# Editing a nanobody against ribonuclease VapC

A lone histidine stands among the hydrophobic and charged side chains of a mostly helical site on ribonuclease VapC from Roseitalea porphyridii. The binder modelled against this site is a nanobody of 115 residues. All structures and outcomes here are computed predictions, untested by experiment.

Target sequence: MIVIDASVFNKLFLQEPDRELAVALFDTALRDQTPLLAPDLIVHEALAVALHYEVPSHVVFDLLEPFTDAGMRLLRPTRAVAGRAFAMAQGEGRPSLQDCIYHAVALVEGGTFVTADERHVRKTAHHGSVALLREWNGTAG

Starting nanobody: EVQLVESGGGLVQTGDSLRLSCAASGSYLYLAPMAWFRQAPGKQRELVARVLLIGSEDYADFAKVRFTISRDTAKQTVYLQMSSLRPEDTAVYYCAVRSEGRTYWGQGTQVTVSS

Predicted complex (target, then binder):
């Protein structure tokens, strides 16, 4: 299973570096029925970015809908996830709590957090269950 | 506003092939789910094939072997290649696109397969 964040999701509607890698990740997950997960925070973060770039809000939901219809889970906070994220944010490198929540979902659910945020990966790789988007398809597969 | 323009239907014989096309107009449709449905007289409309992203395709059981959906994202166009056509494939074929929490439908194109 794969946990993704807004840095990966937003490449579907923005012209950013590595966009084709994000498209391939989502496309492969649908084809192979690989479980996708994210904290429901991803919706608010994607909407904030869409607002900034003057992208209509329906684009965020239109892109999410095929995945949620195929079984993608948008998770409410749990004590287990929040606790794991809080402990990680207190640790080495002081990664942001918001990024640690995504990573903690992967640790608790037994998956991999795939992100475009190099800073988070650098700070937290020793916890495992995290990979950089540009390195995902070439090495994890 | 979303508009769909279908083409490629017609009268053919058993064993023939046809290619249906559906061009969608509107913003941000290049990744929108697009599908072909069909409806025979007196029957319910049924899914034939659906494309979600570039390589993500879903087919009804009757279509898996004989039909192929494909997408040209640059033109926002979806195709249905139908081969080995049978009389039971006779139906109006509808294009659909999912956008803005809604499904938009084309007017349909008739496919008639004679024995």
């Amino acid at each position: 299973m794969i946990v993704i964040d807004a840095s990966v999701f937003n490449k579907l509607f923005l012209q950013e570096p590595d966009r084709e890698l994000a498209v391939a990740l989502f496309d492969t997950a649908l084809r192979d029925q690989t479980p996708l997960l994210a904290p429901d925070l991803i919706v608010h973060e994607a909407l904030a970015v869409a607002l900034h770039y003057e992208v209509p809000s329906h684009v965020v939901f239109d892109l999410l809908e095929p995945f949620t219809d195929a079984g993608m889970r948008l998770l409410r906070p749990t004590r287990a996830v929040a606790g794991r994220a809080f402990a990680m944010a207190q640790g080495e490198g002081r990664p942001s709590l918001q990024d640690c929540i995504y990573h903690a979902v992967a640790l608790v659910e037994g998956g991999t957090f795939v992100t475009a945020d190099e800073r988070h990966v650098r700070k937290t790789a020793h916890h495992g269950s995290v990979a950089l988007l540009r390195e995902w398809n070439g090495t994890a597969g | 506003e979303v508009q769909l323009v279908e083409s490629g239907g017609g009268l053919v014989q058993t064993g023939d092939s046809l290619r249906l096309s559906c061009a969608a107009s509107g913003s941000y449709l290049y990744l929108a789910p697009m599908a072909w449905f069909r409806q025979a007289p007196g029957k319910q409309r049924e899914l034939v094939a659906r494309v979600l992203l570039i390589g993500s395709e879903d087919y009804a059981d009757f279509a898996k072997v004989r039909f192929t959906i494909s997408r040209d994202t640059a033109k926002q166009t979806v195709y249905l290649q139908m081969s080995s056509l049978r009389p039971e494939d006779t139906a109006v074929y509808y294009c659909a696109v999912r956008s803005e929490g809604r499904t938009y439908w084309g007017q349909g194109t008739q496919v008639t397969v004679s024995s």

Numbering runs sequentially along each chain and follows no antibody scheme. Every edit is in the nanobody, and each mutant is made from and compared with the best design so far, called the template.

Mutant 1. Y28L/S99K changes two loops. In CDR1, Y28 rests against target V55, P56 and V59, and in CDR3, S99 hydrogen-bonds to target D62. The mutant underperforms in silico, and no reliable binding mode emerges. Losing the broad ring or the short hydrogen-bonding side chain could each be responsible.

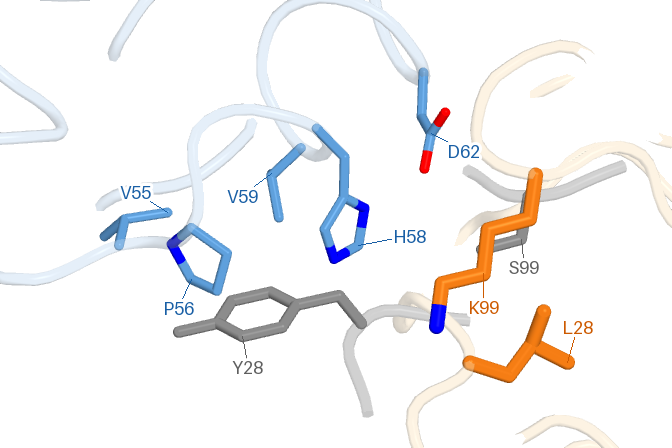
Y28L/S99K overlaid on the template's pose near target V55, P56, H58, V59 and D62, with old side chains gray, new ones orange and target residues blue. Throughout, dashed lines are the polar contacts of just the one model drawn; the discussion ignores those that don't recur across predictions.

Mutant 2. I54Y/R98Q replaces a CDR2 isoleucine that grazes target V23 and D27, and a CDR3 arginine that forms a salt bridge with target E65. The predicted effect is negative, and the nanobody's placement becomes uncertain. Glutamine cannot supply the charge, and tyrosine may be too bulky at 54.

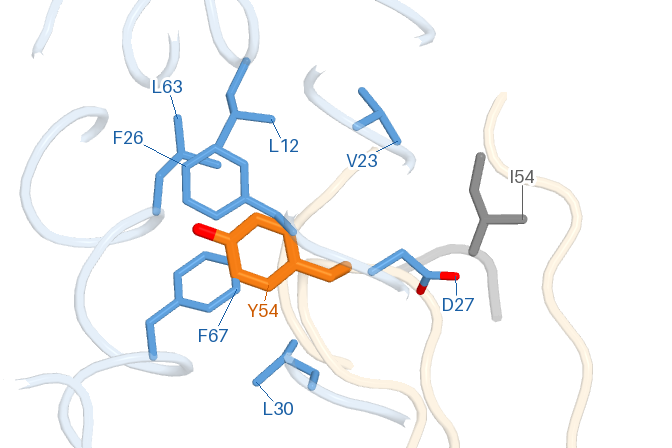
I54Y overlaid on the template's pose near target V23, F26, D27 and F67.

Mutant 3. Y28L/L53W removes the ring lying on target V55, P56 and V59 and enlarges a CDR2 leucine that touches target F67. It scores below the template, with no dependable pose. Both losing mutants that contain Y28L cast suspicion on that edit, though tryptophan could also crowd the interface.

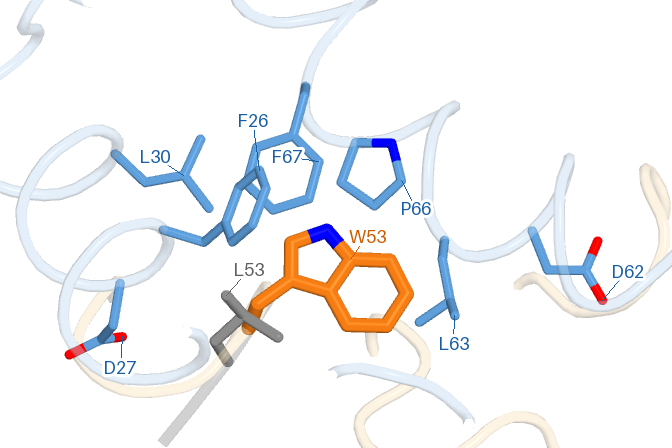
L53W overlaid on the template's pose near target F26, L63, P66 and F67.

Mutant 4. Y30P/S56P puts prolines into CDR1 and CDR2. Y30 has no lasting contact, while S56 hydrogen-bonds to target D27 through both backbone and side chain. The pair is predicted to be harmful, and the complex is not modelled with confidence. Proline lacks both a hydroxyl and a backbone NH, and it may distort either loop.

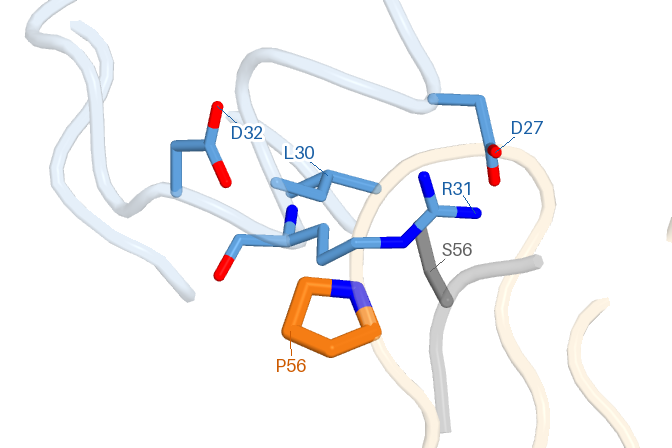
S56P overlaid on the template's pose near target D27, L30 and R31.

Mutant 5. R98P/G101A alters CDR3, where R98 pairs with target E65 and G101 brushes target D62. The mutant scores far below the template and finds no convincing placement. The salt bridge cannot form, and both edits restrict the backbone, which may deform the loop.

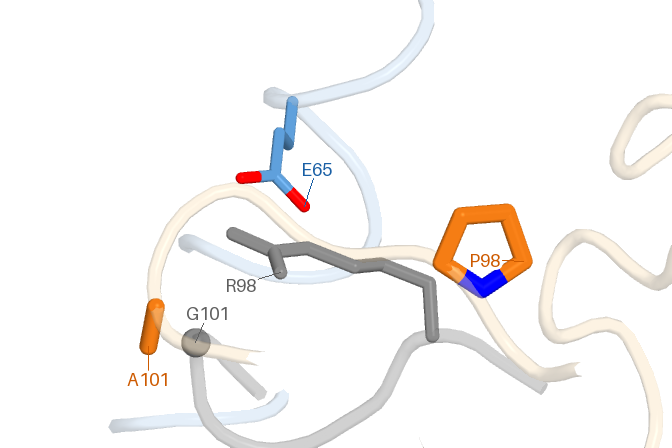
R98P/G101A overlaid on the template's pose near target E65.

Mutant 6. Y28F/G101F takes the hydroxyl off the ring facing target V55, P56 and V59, and adds a ring at the glycine beside target D62. It underperforms in silico, leaving the pose unresolved. G101F is the more drastic change and so the likelier cause, but the two are not separated here.

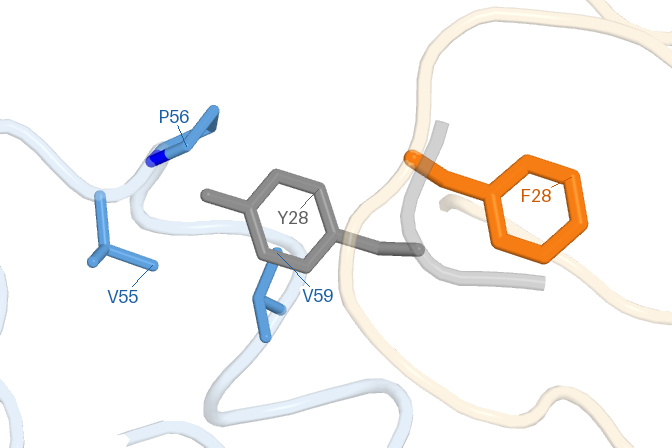
Y28F overlaid on the template's pose near target V55, P56 and V59.

Mutant 7. I54V trims one carbon from the CDR2 residue that lightly touches target V23 and D27. It outperforms the template by a wide margin in silico and becomes the new template. Valine makes the same faint contacts, while nanobody L31 gains one with target L12. The smaller side chain may let the loop settle better, but the contacts hardly explain so large a gain.

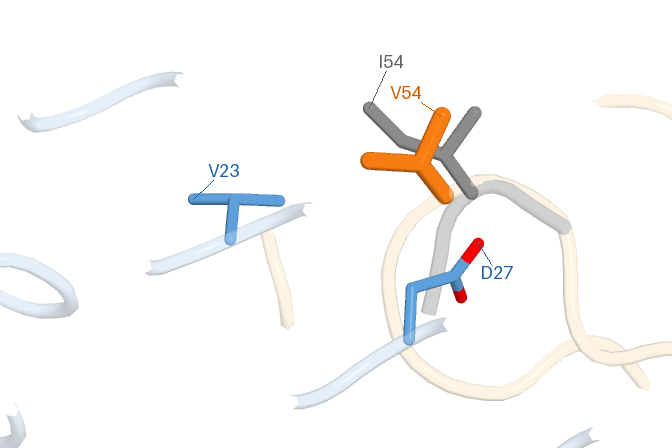
I54V beside target V23 and D27.

Mutant 8. L52Y/L53V changes neighboring CDR2 leucines. In this template, L52 contacts target L30 and P66, and L53 contacts target F26, D27, L30 and F67. The predicted effect is positive, and both edits are carried forward. Y52 keeps the same partners, whereas V53 only skims target L63. Nanobody V54 now presses against target V23 and F26, and nanobody L31 shifts from target L12 to F13. Shrinking residue 53 may make room for its neighbor, although neither edit is tested alone.

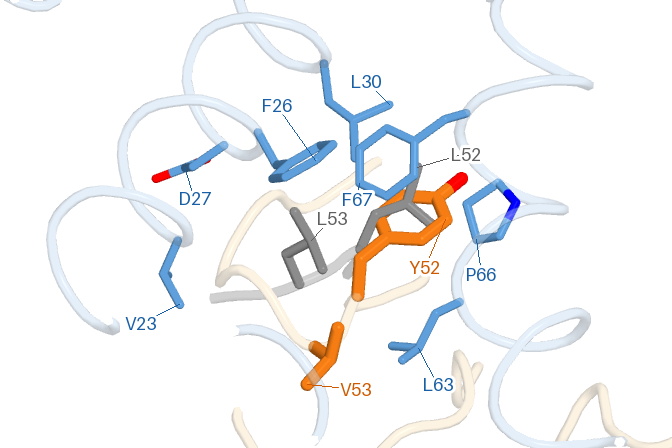
L52Y/L53V among target V23, F26, L30, L63, P66 and F67.

Mutant 9. E100D shortens a CDR3 residue that leans on target H58 and hydrogen-bonds to target D62 through its backbone. The edit is predicted to be harmless but brings no gain, so the template stays. Aspartate keeps both contacts, while nanobody S56 loses a backbone bond to target D27. Side-chain length probably matters little to a bond made by the main chain.

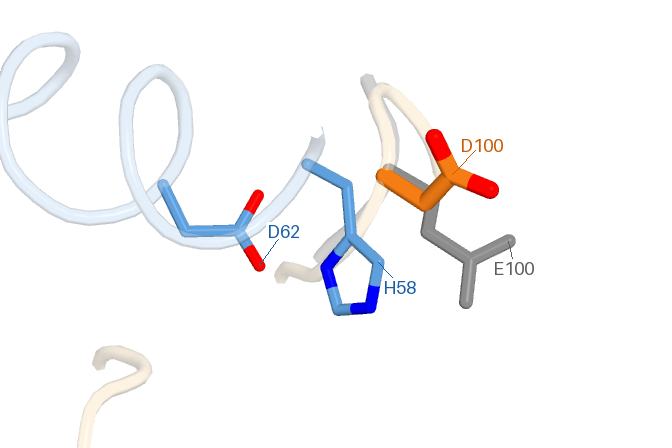
E100D beside target H58 and D62.

Mutant 10. R98N/S99E replaces the partners of target E65 and D62. The predicted effect is strongly negative, and no trustworthy complex forms. Removing a positive charge and adding a negative one beside two target carboxylates plausibly turns attraction into repulsion.

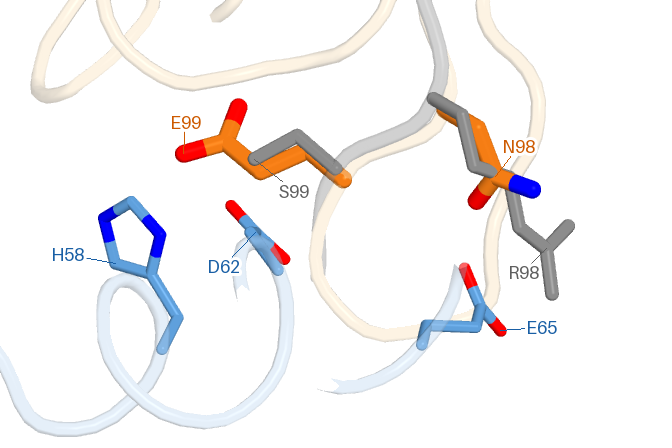
R98N/S99E overlaid on the template's pose near target H58, D62 and E65.

Mutant 11. R98K/S99Y revisits the salt bridge to target E65 and the hydrogen bond to target D62. It falls far below the template in silico. K98 preserves the salt bridge, but Y99 lies against target H58 and makes no bond to D62. Nanobody S56 also loses a backbone bond to target D27. The surviving charge pair points to residue 99 as the problem, without clearing lysine.

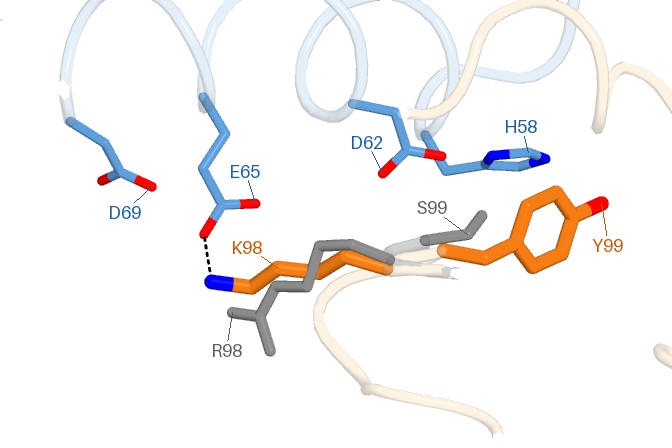
R98K/S99Y beside target H58, D62 and E65.

Mutant 12. V54T/G101E makes two positions more polar. V54 sits against target V23, F26, D27 and F67, and G101 is just within reach of target D62. The mutant scores level with the template and is not kept. T54 retains valine's contacts and adds a hydrogen bond to target D27, but nanobody S56 loses two bonds to that residue, so the changes may cancel. E101 only grazes target E65.

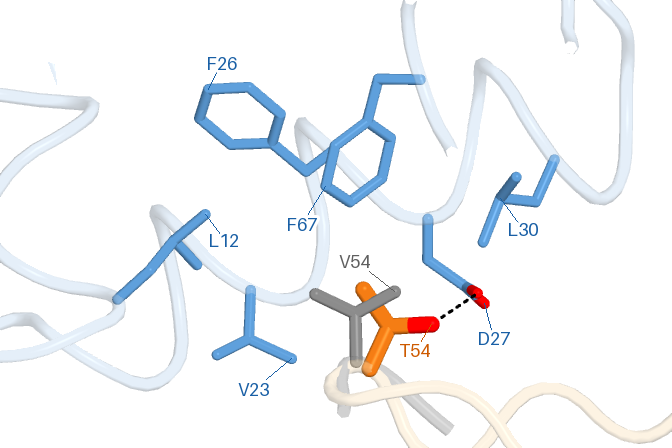
V54T among target V23, F26, D27 and F67.

Mutant 13. V53F/S56D edits CDR2, where V53 skims target L63, and S56 bonds to target D27 and touches target L30. The predicted effect is neutral, and the template is unchanged. F53 reaches target L12 and L63, while D56 gives up serine's bonds and merely brushes target R31. Nanobody Y52 and V54 lose some packing, but L31, G55 and S99 gain contacts. These gains and losses seem to balance.

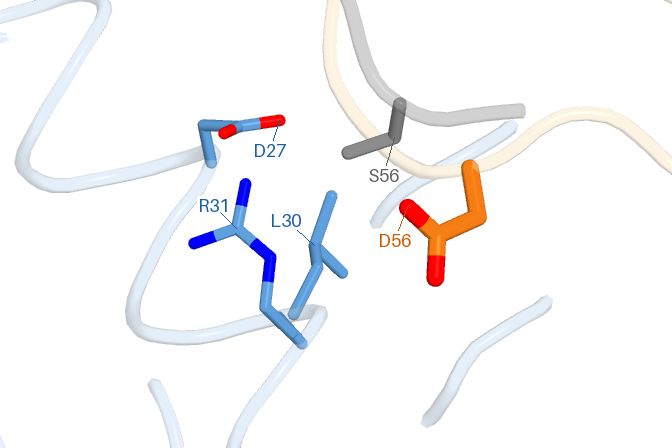
S56D near target D27, L30 and R31.

Mutant 14. Y28F, now on its own, removes the hydroxyl from the ring lying on target V55, P56 and V59. It performs about as well as the template in silico and is not adopted. F28 keeps target P56 and V59 but loses V55, and nanobody S56 drops a backbone bond to target D27. The hydroxyl looks dispensable, which hints that G101F hurt mutant 6, albeit on an earlier template.

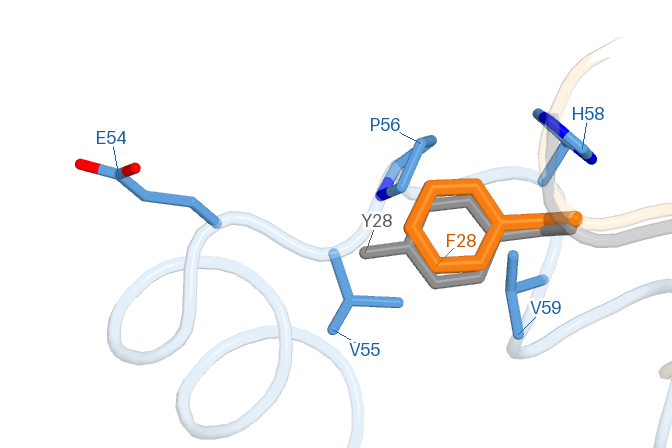
Y28F beside target V55, P56 and V59.

Mutant 15. S56T/E100Y changes the serine that contacts target D27 and L30, and the glutamate that contacts target H58 and D62. The pair is predicted to be helpful and gives the new template. T56 keeps one hydrogen bond to target D27 and lies against L30 and R31. Y100 retains its predecessor's contacts and adds a hydrogen bond to target H58. Extra packing, the new bond or one less negative charge near the acidic helix could each contribute.

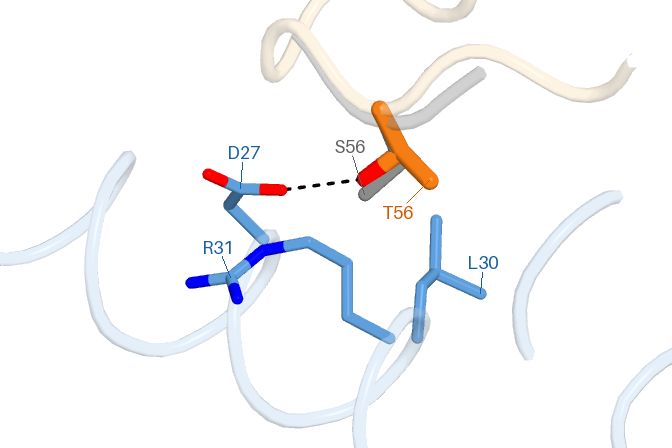
S56T beside target D27, L30 and R31.

Mutant 16. Y30D/S99Y replaces a CDR1 tyrosine with no steady partner and a serine that now hydrogen-bonds to both target H58 and D62. The mutant underperforms badly in silico. D30 remains out of contact, and Y99 rests on target H58 with neither bond. Nanobody T56 and R98 lose some packing, though P33 gains a contact with target P66. This second large loss with S99Y suggests that the position needs a small hydrogen-bonding residue.

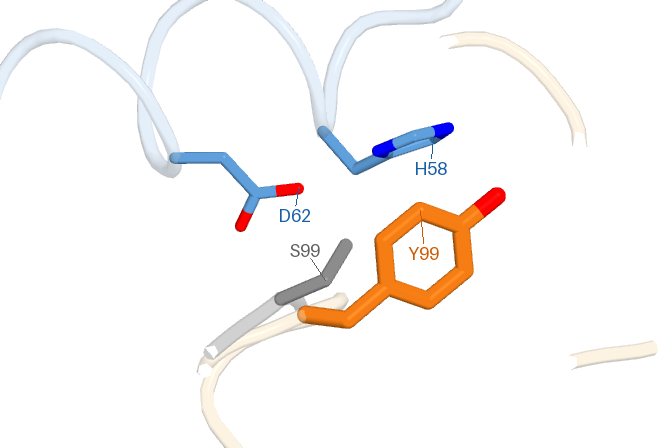
S99Y beside target H58 and D62.

Mutant 17. Y52L/D58S restores the original leucine where tyrosine touches target L30 and P66, and changes a CDR2 aspartate that has no steady contact. The pair is predicted to be harmless, with no advantage, so the template stands. L52 keeps only target P66, and S58 makes no lasting contact. Nanobody P33 picks up target P66, while T56 loses target R31. An aromatic ring at 52 appears to be optional.

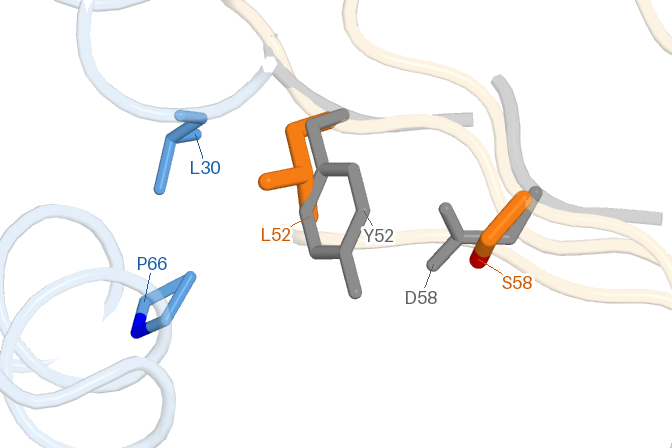
Y52L/D58S near target L30 and P66.

Mutant 18. Y28R/Y52F changes two tyrosines, one against target V55, P56 and V59, the other against target L30 and P66. It scores far below the template, and its position on the target is uncertain. Since residue 52 seems to tolerate leucine, the likelier cause is a charged arginine on the nonpolar patch facing residue 28.

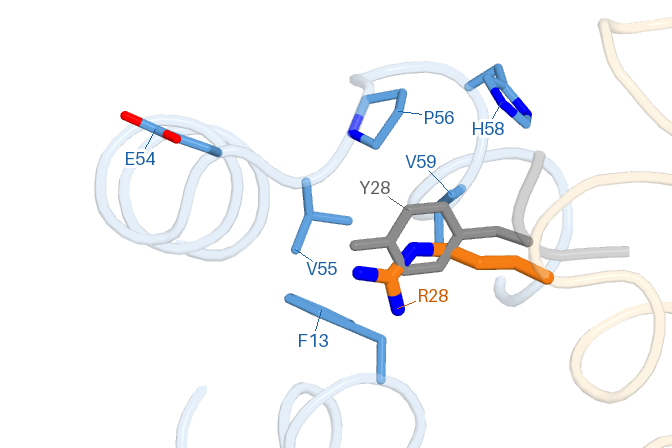
Y28R overlaid on the template's pose near target V55, P56 and V59.

The best design overall is mutant 15, which carries L52Y/L53V/I54V/S56T/E100Y. It far outperforms the starting nanobody in silico, and its interface is predicted with confidence.

Final nanobody: EVQLVESGGGLVQTGDSLRLSCAASGSYLYLAPMAWFRQAPGKQRELVARVYVVGTEDYADFAKVRFTISRDTAKQTVYLQMSSLRPEDTAVYYCAVRSYGRTYWGQGTQVTVSS

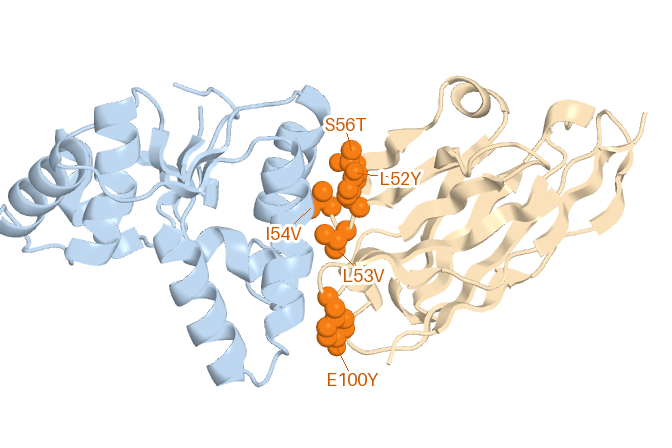
The whole final complex, with the target pale blue, the nanobody pale orange and side chains that differ from the start as orange spheres.

For this target, the predictions favor an aromatic ring at nanobody position 28, covering the patch of target V55, P56 and V59, with nanobody L31 nearby on target F13. In CDR2 they favor a compact, beta-branched residue at 54 against target V23, F26, D27 and F67. The change from isoleucine to valine there is the only gain traced to a single edit. Tyrosine or leucine at 52 covers target P66, valine at 53 meets target L63, and threonine at 56 combines packing with a hydrogen bond to target D27.

In CDR3, the predictions favor R98 opposite target E65, the small S99 bonding to target H58 and D62, and tyrosine at 100 against H58. They disfavor leucine or arginine at 28, bulky or charged residues at 99, loss of the positive charge at 98, and prolines at the loop positions tried. Each of these cautions rests on paired edits, so the blame on any one residue remains an inference.